# Mutating a minibinder against UPF0235 protein EON61_02940

## The starting design

The starting design was a 78-residue minibinder that laid its β-strands against a mostly helical surface of the UPF0235 protein EON61_02940, from unclassified Alphaproteobacteria. All structures and outcomes described here were predicted by computation, and none was checked by experiment.

Target sequence: MTTPCWRLVPGGAELRVRAQPNASKDAIEGQGEDASGQTYLKVRVRAVPEKGKANAAIEKLLARALGLAGSAVAIEKGETQRIKTVRISADGSIGAAIQALLDARDDR

Starting binder sequence: SFTVYRYRSPNIRAVYVLKDGRVSRAYVFDKRARTFGAAAYDPKKREFKSLFKKYSPEVAREIERGYREVEREVRRQQ

Structure prediction before any mutation:
Amino acid sequence: MTTPCWRLVPGGAELRVRAQPNASKDAIEGQGEDASGQTYLKVRVRAVPEKGKANAAIEKLLARALGLAGSAVAIEKGETQRIKTVRISADGSIGAAIQALLDARDDR
Amino acid sequence: SFTVYRYRSPNIRAVYVLKDGRVSRAYVFDKRARTFGAAAYDPKKREFKSLFKKYSPEVAREIERGYREVEREVRRQQ
Repeated sequence: MTTPCWRLVPGGAELRVRAQPNASKDAIEGQGEDASGQTYLKVRVRAVPEKGKANAAIEKLLARALGLAGSAVAIEKGETQRIKTVRISADGSIGAAIQALLDARDDR
Repeated sequence: SFTVYRYRSPNIRAVYVLKDGRVSRAYVFDKRARTFGAAAYDPKKREFKSLFKKYSPEVAREIERGYREVEREVRRQQ
């Protein structure tokens, strides 16, 4: 569990997310890991998984948590899949923000 | 060109992000409310303002204390 679910890339960061649509609330639930050892940030949204509604809700939830404009967060891969790659457009300090979010959820 | 300063107190965990020797943003976990979010420095009022909620007076004082600690550390390195 030493490898985070995110990495810096040119222009910002990539964040691996596992999404659960049709949830009772919008929430960021912390890091998870699958059987292969890949990690991801668990995210729940109320929105249904159709017509991009869940994707838009995920983007909005992450942008709000990180203090970014909505246009700075976009799903880049996995638009129709549970596991998604999210691109976050920001300067290099965004890594500290993402890690602070992860650390806060672990310390609950 | 970014550096970070981590701060912990009874009611918060915070990360202050410095750009070019100045604090540009804070990311604050409010332990009581169990909320995480960004705060930006308002130079006119010389205080941090939440980007999404109002902090309680106790939390606001702890955020300010952390900011002053970062300022002292930066000055000490001059």

Along one target helix, the binder's Phe2 rested on Gly92 and Ser93, its Val4 on Ala96, its Val15 on Ala100 and its Phe29 on Ala104. Binder Tyr27 touched target Leu66 and Ala97, and binder Phe36 covered target Ala100 and Leu101. At the target's loop residue Gly67, binder Arg25 hydrogen-bonded to the backbone while binder Leu51 packed alongside. Binder Arg6 formed a salt bridge with target Asp103.

Each round mutated the incumbent, the best binder so far, and was judged against it.

## Round 1: Arg25Gln + Tyr27Phe

In the binder's third strand, Arg25 bonded to the backbone of target Gly67, and Tyr27 lay against target Leu66 and Ala97. With Arg25Gln + Tyr27Phe applied, predicted binding fell sharply. The variant could not be placed reliably on the target, so the loss of the arginine could not be separated from that of the tyrosine hydroxyl.

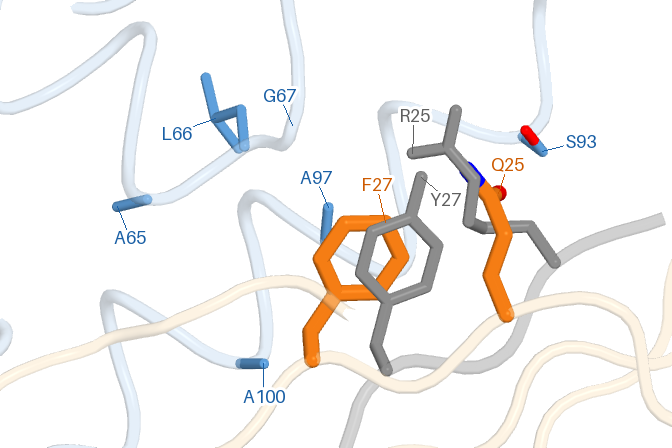
Arg25Gln + Tyr27Phe near target Leu66, Gly67 and Ala97, with old side chains gray, new ones orange and target residues blue. In every panel, a dashed line is a polar contact in that particular model; only those that persist from model to model count as bonds in the text.

## Round 2: Phe2Val

Phe2, in a loop at the binder's N-terminus, covered target Gly92 and Ser93. Phe2Val was notable for impairing predicted binding. Valine only grazed Ser93, probably a poor substitute for a flat ring over such small residues.

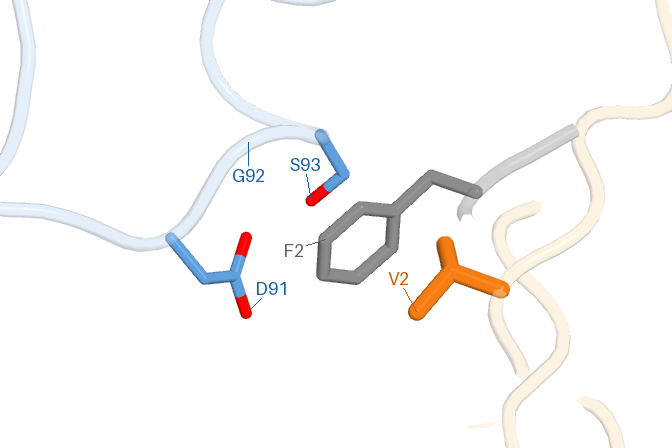
Phe2Val beside target Asp91, Gly92 and Ser93.

## Round 3: Arg25Ile + Phe36Tyr

Arg25 held the target's Gly67 backbone, while Phe36, in the fourth strand, sat on target Ala100 and Leu101. On the model's reading, Arg25Ile + Phe36Tyr was a large loss for binding. No trustworthy pose emerged. Isoleucine cannot donate a side-chain hydrogen bond, and tyrosine could bring a hydroxyl into a nonpolar patch, so either might have been responsible.

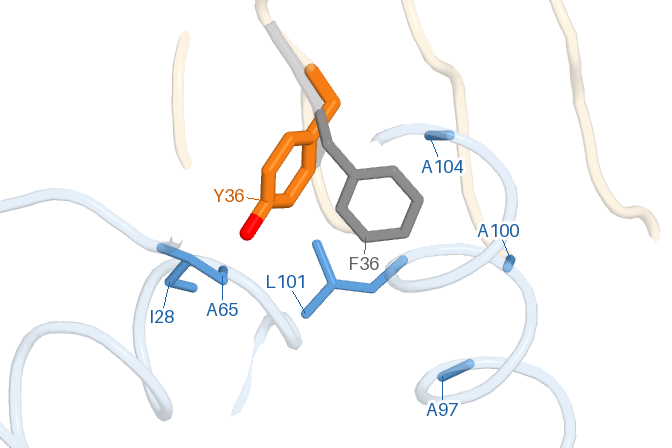
Phe36Tyr near target Ala100 and Leu101, with the variant superposed on the earlier design's pose.

## Round 4: Tyr27Ser + Ala38His

Tyr27 contacted target Leu66 and Ala97, and Ala38, in the fourth strand, brushed target Ala65, Leu66 and Gly67. When Tyr27Ser + Ala38His was introduced, computed binding dropped steeply. The binder's placement was again uncertain. Removing a packing ring and crowding the target loop were both plausible causes.

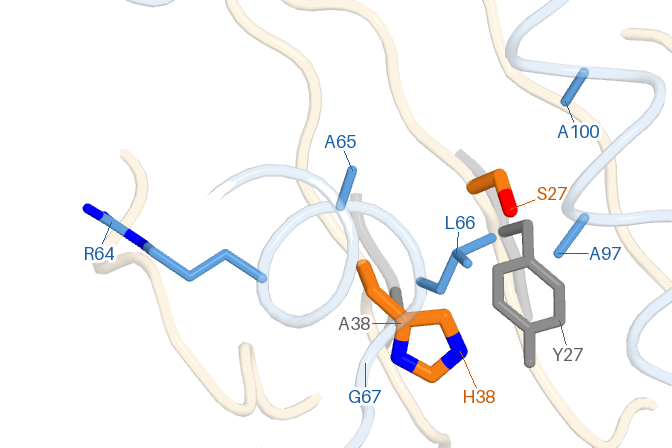
Tyr27Ser + Ala38His around target Ala65, Leu66, Gly67 and Ala97.

## Round 5: Phe36Trp

Phe36 occupied the patch formed by target Ala100 and Leu101. Phe36Trp was of interest because it weakened modelled binding. Tryptophan additionally reached target Ile28, Ala65 and Ala104, but binder Arg25 lost its bond to target Gly67 and binder Phe29 left target Ala104. The larger ring apparently gained ground at its neighbors' expense.

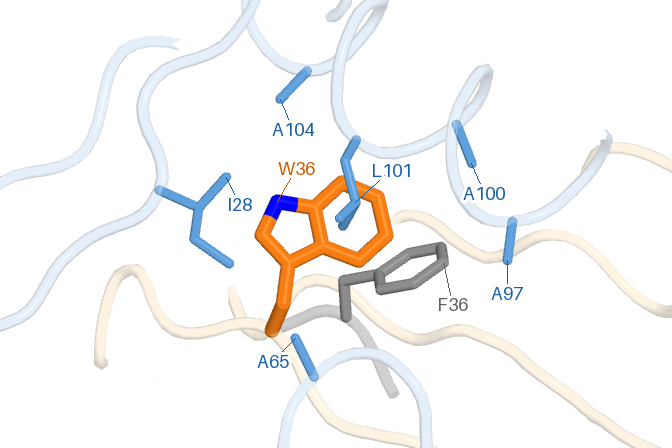
Phe36Trp among target Ile28, Ala65, Ala100, Leu101 and Ala104.

## Round 6: Lys19Ser

Lys19, in the second strand, made only glancing contact with target Asp91. Lys19Ser amounted to a predicted loss for binding. Serine had no lasting contact with the target, suggesting that even a loosely placed positive charge had been useful near the aspartate.

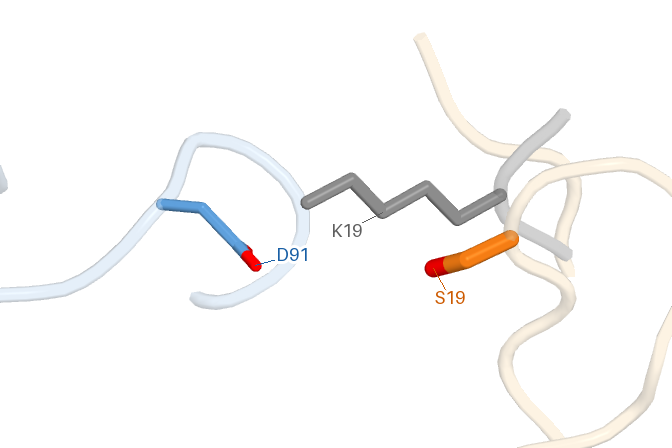
Lys19Ser opposite target Asp91.

## Round 7: Ser50Ala + Phe52Gly

Neither Ser50, in the fifth strand, nor Phe52, in the following loop, touched the target consistently. With Ser50Ala + Phe52Gly in place, predicted binding rose, and the variant became the incumbent. Ala50 stayed clear of the target, Gly52 grazed target Arg64, and binder Phe29 gained packing on target Arg105. A more flexible loop may have let the binder settle, but neither mutation was examined alone.

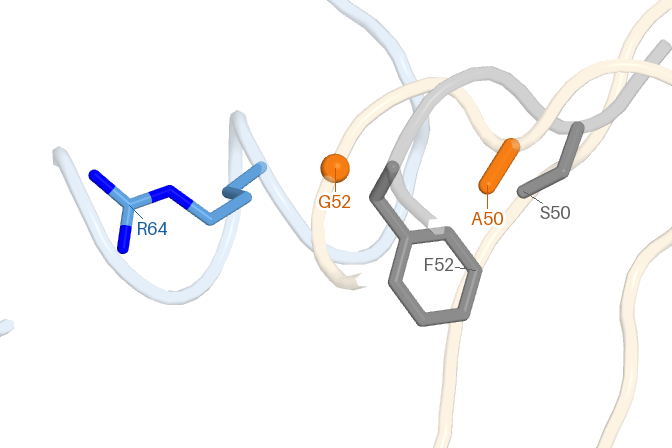
Ser50Ala + Phe52Gly near target Arg64.

## Round 8: Arg8Lys

Arg8, in the first strand, lightly touched target Arg108. Arg8Lys merited attention because it improved computed binding, and it was carried forward. Lysine made no persistent target contact. Binder Arg6 regained its salt bridge with target Asp103, while binder Tyr27 slipped off target Leu66. Separating two positive charges may have helped.

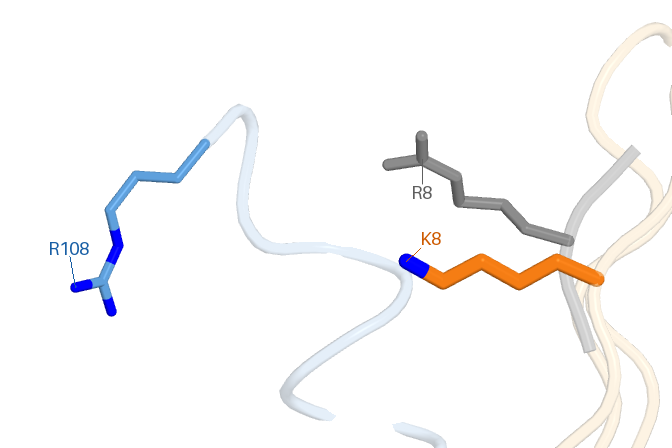
Arg8Lys near target Arg108.

## Round 9: Phe29Tyr + Leu51Tyr

Phe29, in the third strand, leaned on target Ala104, and the loop residue Leu51 on target Gly67. As modelled, Phe29Tyr + Leu51Tyr made little difference to binding, and the incumbent stayed. Tyr29 touched target Ala104 and Arg105, and Tyr51 still met Gly67, so the pair seemed to preserve the existing packing.

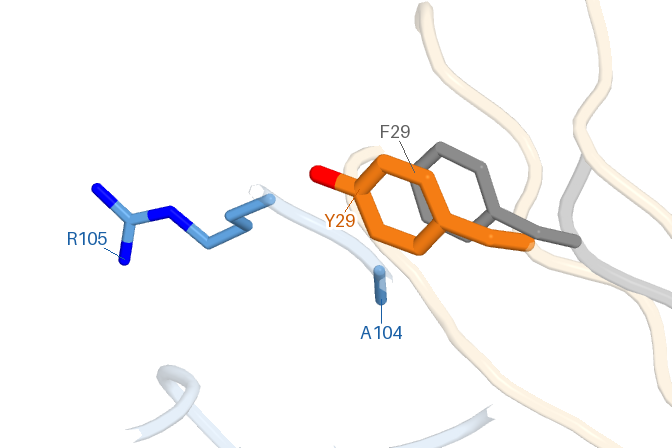
Phe29Tyr beside target Ala104 and Arg105.

## Round 10: Tyr27Phe + Leu51Val

Tyr27 now rested on target Ala97, and Leu51 on target Gly67. Once Tyr27Phe + Leu51Val was applied, predicted binding declined greatly. Phe27 kept Ala97, but Val51 scarcely reached Gly67. Binder Phe36 picked up target Ile28 and Ala104, while two polar links broke: binder Lys19's salt bridge with target Asp91, and binder Arg25's bonds to the backbone of target Leu66 and Gly67. Either mutation could have shifted the binder off these anchors.

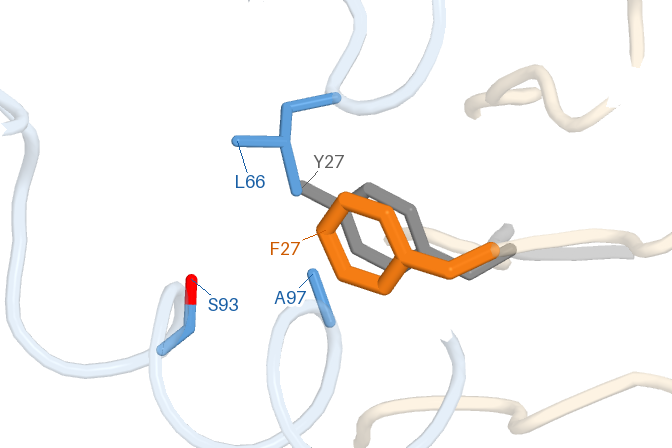
Tyr27Phe near target Leu66, Ser93 and Ala97.

## Round 11: Phe29Asn

Phe29 lay on target Ala104, close to the charged end of the helix. By the model's account, Phe29Asn was a gain for binding, and it joined the incumbent. Asparagine still touched Ala104, which binder Phe36 now reached as it left target Ala65. Binder Lys31 formed a salt bridge with target Asp107, and binder Arg34 no longer crowded the like-charged target Arg105. A small polar residue probably let the surrounding charges arrange themselves more favorably.

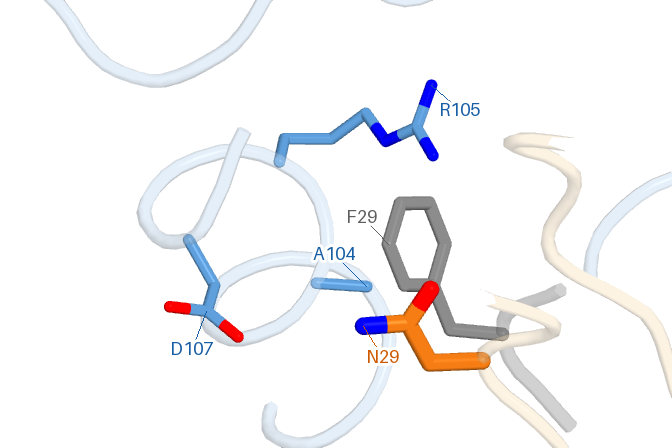
Phe29Asn beside target Ala104, Arg105 and Asp107.

## Round 12: Phe2Leu

Phe2 still covered target Gly92 and Ser93. Phe2Leu was instructive in that it severely impaired predicted binding. Leucine touched both residues and target Asp91, while binder Val4, Val17 and Tyr27 gained packing on target Ala96, Ser93 and Leu66, respectively. These contacts did not explain the decline, though it fitted a preference for an aromatic ring.

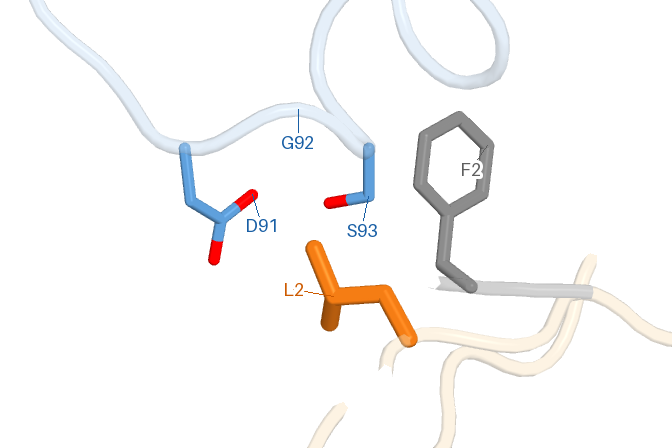
Phe2Leu against target Asp91, Gly92 and Ser93.

## Round 13: Lys19Glu

In this incumbent, Lys19 formed a salt bridge with target Asp91. When Lys19Glu was made, computed binding went down. Glutamate put a negative charge beside the aspartate. As with serine, the simplest explanation was the missing attraction, here replaced by repulsion.

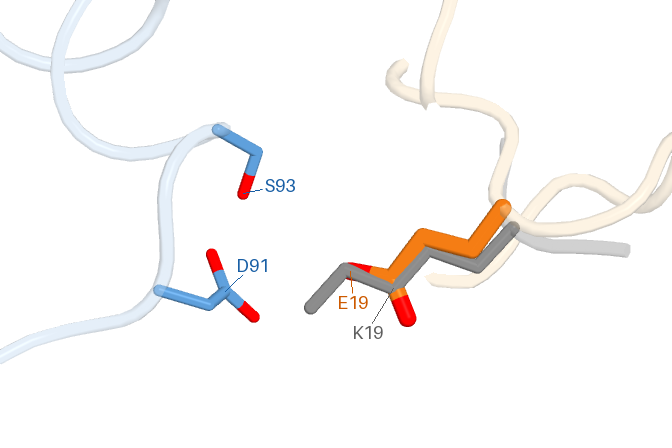
Lys19Glu near target Asp91 and Ser93.

## Round 14: Arg25Lys + Ala38Arg

Arg25 bonded to the backbone of target Leu66 and Gly67, while Ala38 skimmed the same stretch. Arg25Lys + Ala38Arg was noteworthy for greatly weakening modelled binding. Lys25 turned toward target Asp91 and Ser93, and binder Lys19 lost its bridge to Asp91. Arg38 packed on Gly67 and bonded to its backbone. The rearranged network was apparently a poor replacement, although neither mutation could be blamed individually.

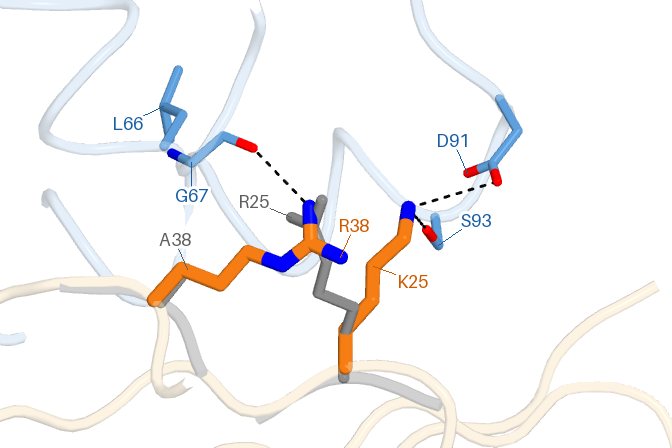
Arg25Lys + Ala38Arg with target Leu66, Gly67, Asp91 and Ser93.

## Round 15: Asn29Trp

Asn29 sat against target Ala104. In the predictions, Asn29Trp counted as a loss for binding. Tryptophan packed on target Ala104 and Arg105 and hydrogen-bonded to the Ala104 backbone. Binder Phe36 regained target Ala65, and the backbone of binder Gly52 bonded to target Arg64. However, binder Lys31 parted from target Asp107, which may have outweighed these additions.

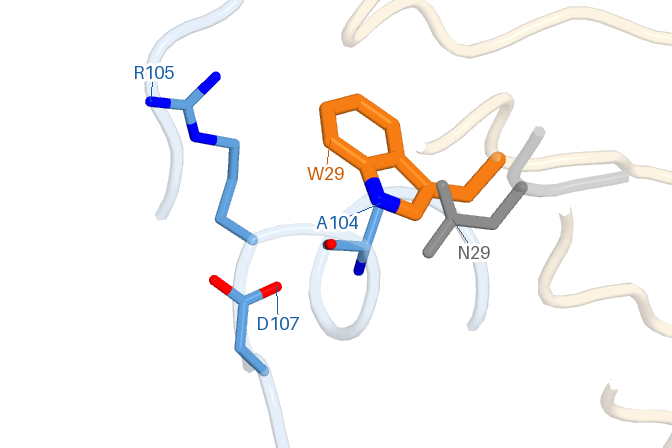
Asn29Trp beside target Ala104, Arg105 and Asp107.

## Round 16: Asn29Leu

The incumbent's Asn29, on target Ala104, was next replaced with leucine. With this mutation, predicted binding decreased. Leucine kept the Ala104 contact, but binder Lys31 again lost target Asp107. Since leucine is only modestly larger than asparagine, polarity probably mattered as well as size.

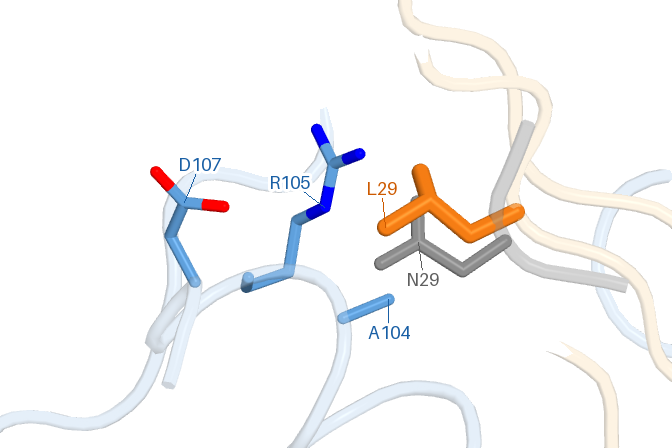
Asn29Leu beside target Ala104, Arg105 and Asp107.

## Round 17: Arg34Thr

Arg34, in the fourth strand, made only marginal contact with target Arg105. Arg34Thr deserved notice because it strongly impaired computed binding. Threonine had no stable target contact, while binder Asn29 gained a bond to the target's Ala104 backbone and binder Phe36 reached target Ala65. Nothing in these contacts accounted for so large a loss.

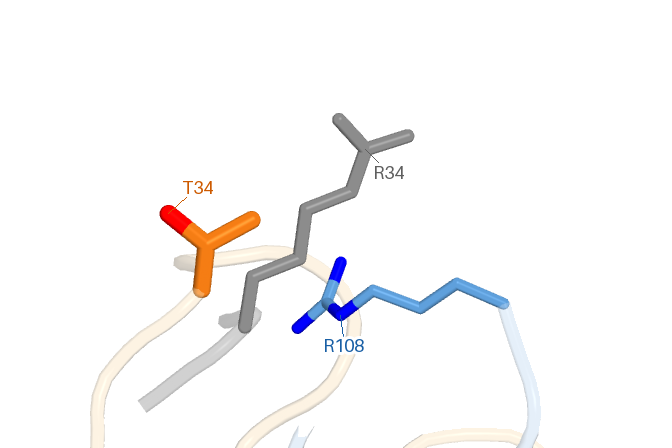
Arg34Thr shown with target Arg108.

## Round 18: Phe2Glu + Lys54Arg

Phe2 spanned target Gly92 and Ser93, whereas the loop residue Lys54 had no regular target contact. Taken together, Phe2Glu + Lys54Arg was a predicted setback for binding. Glu2 retained only Ser93, Arg54 stayed out of contact, and binder Phe36 gained target Ala65. Earlier rounds made the missing ring the likelier cause, but this pair did not isolate it.

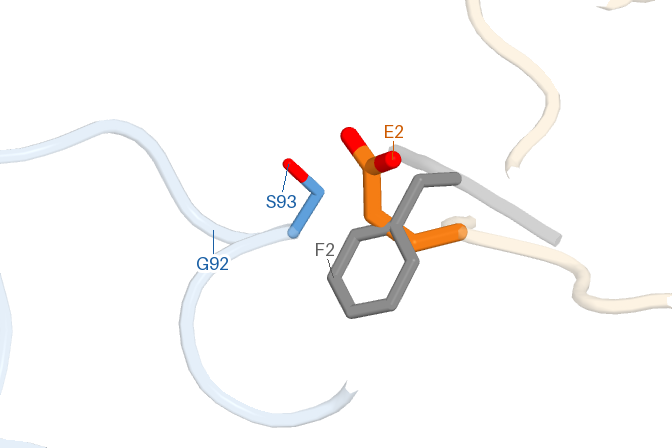
Phe2Glu beside target Gly92 and Ser93.

## Round 19: Gly37Lys

Gly37, in the fourth strand, just brushed target Ala65. When Gly37Lys was applied, predicted binding fell heavily. Lysine found no steady partner on the target. The contacts offered little explanation, although a side chain here may have disturbed the strand bearing binder Phe36.

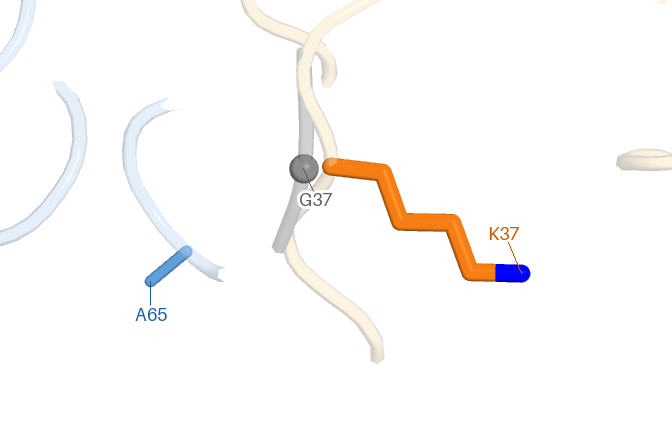
Gly37Lys near target Ala65.

## The final design

The best design was the incumbent from round 11, carrying Arg8Lys + Phe29Asn + Ser50Ala + Phe52Gly. It was predicted to bind far better than the starting design, and its interface was modelled with confidence.

Final binder sequence: SFTVYRYKSPNIRAVYVLKDGRVSRAYVNDKRARTFGAAAYDPKKREFKALGKKYSPEVAREIERGYREVEREVRRQQ

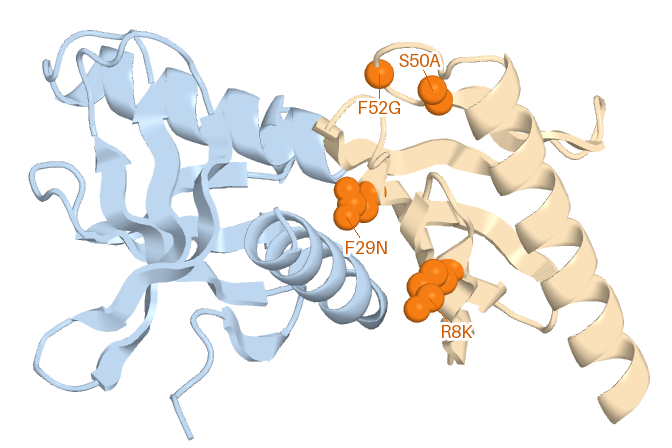
The whole final complex, with the target pale blue, the binder pale orange and the side chains that differ from the start as orange spheres.

## What the target asked of a binder

The predictions favored nonpolar side chains over the small residues of the target helix: binder Phe2 on Gly92 and Ser93, binder Tyr27 on Ala97, binder Val15 on Ala100, and binder Phe36 on Ala100, Leu101 and Ala104. Aliphatic residues at binder position 2 and tryptophan at 36 were disfavored.

Around this core, they favored positive charges facing the target's acids, with binder Lys19 at Asp91 and binder Arg13 and Lys31 at Asp107. Small, polar asparagine at binder position 29 accompanied the Lys31 bridge and outperformed phenylalanine, tryptophan and leucine. The backbone of target Leu66 and Gly67 was held by binder Arg25, with binder Leu51 packed alongside. Every variant altering Arg25 or Tyr27 fared far worse, though each carried a second mutation.

At the margins, the predictions favored binder Lys8 and the Ala50 and Gly52 pair, and warned against Arg34Thr and Gly37Lys. They also argued against adding packing at the expense of polar anchors, since variants that made that trade were predicted to bind less well.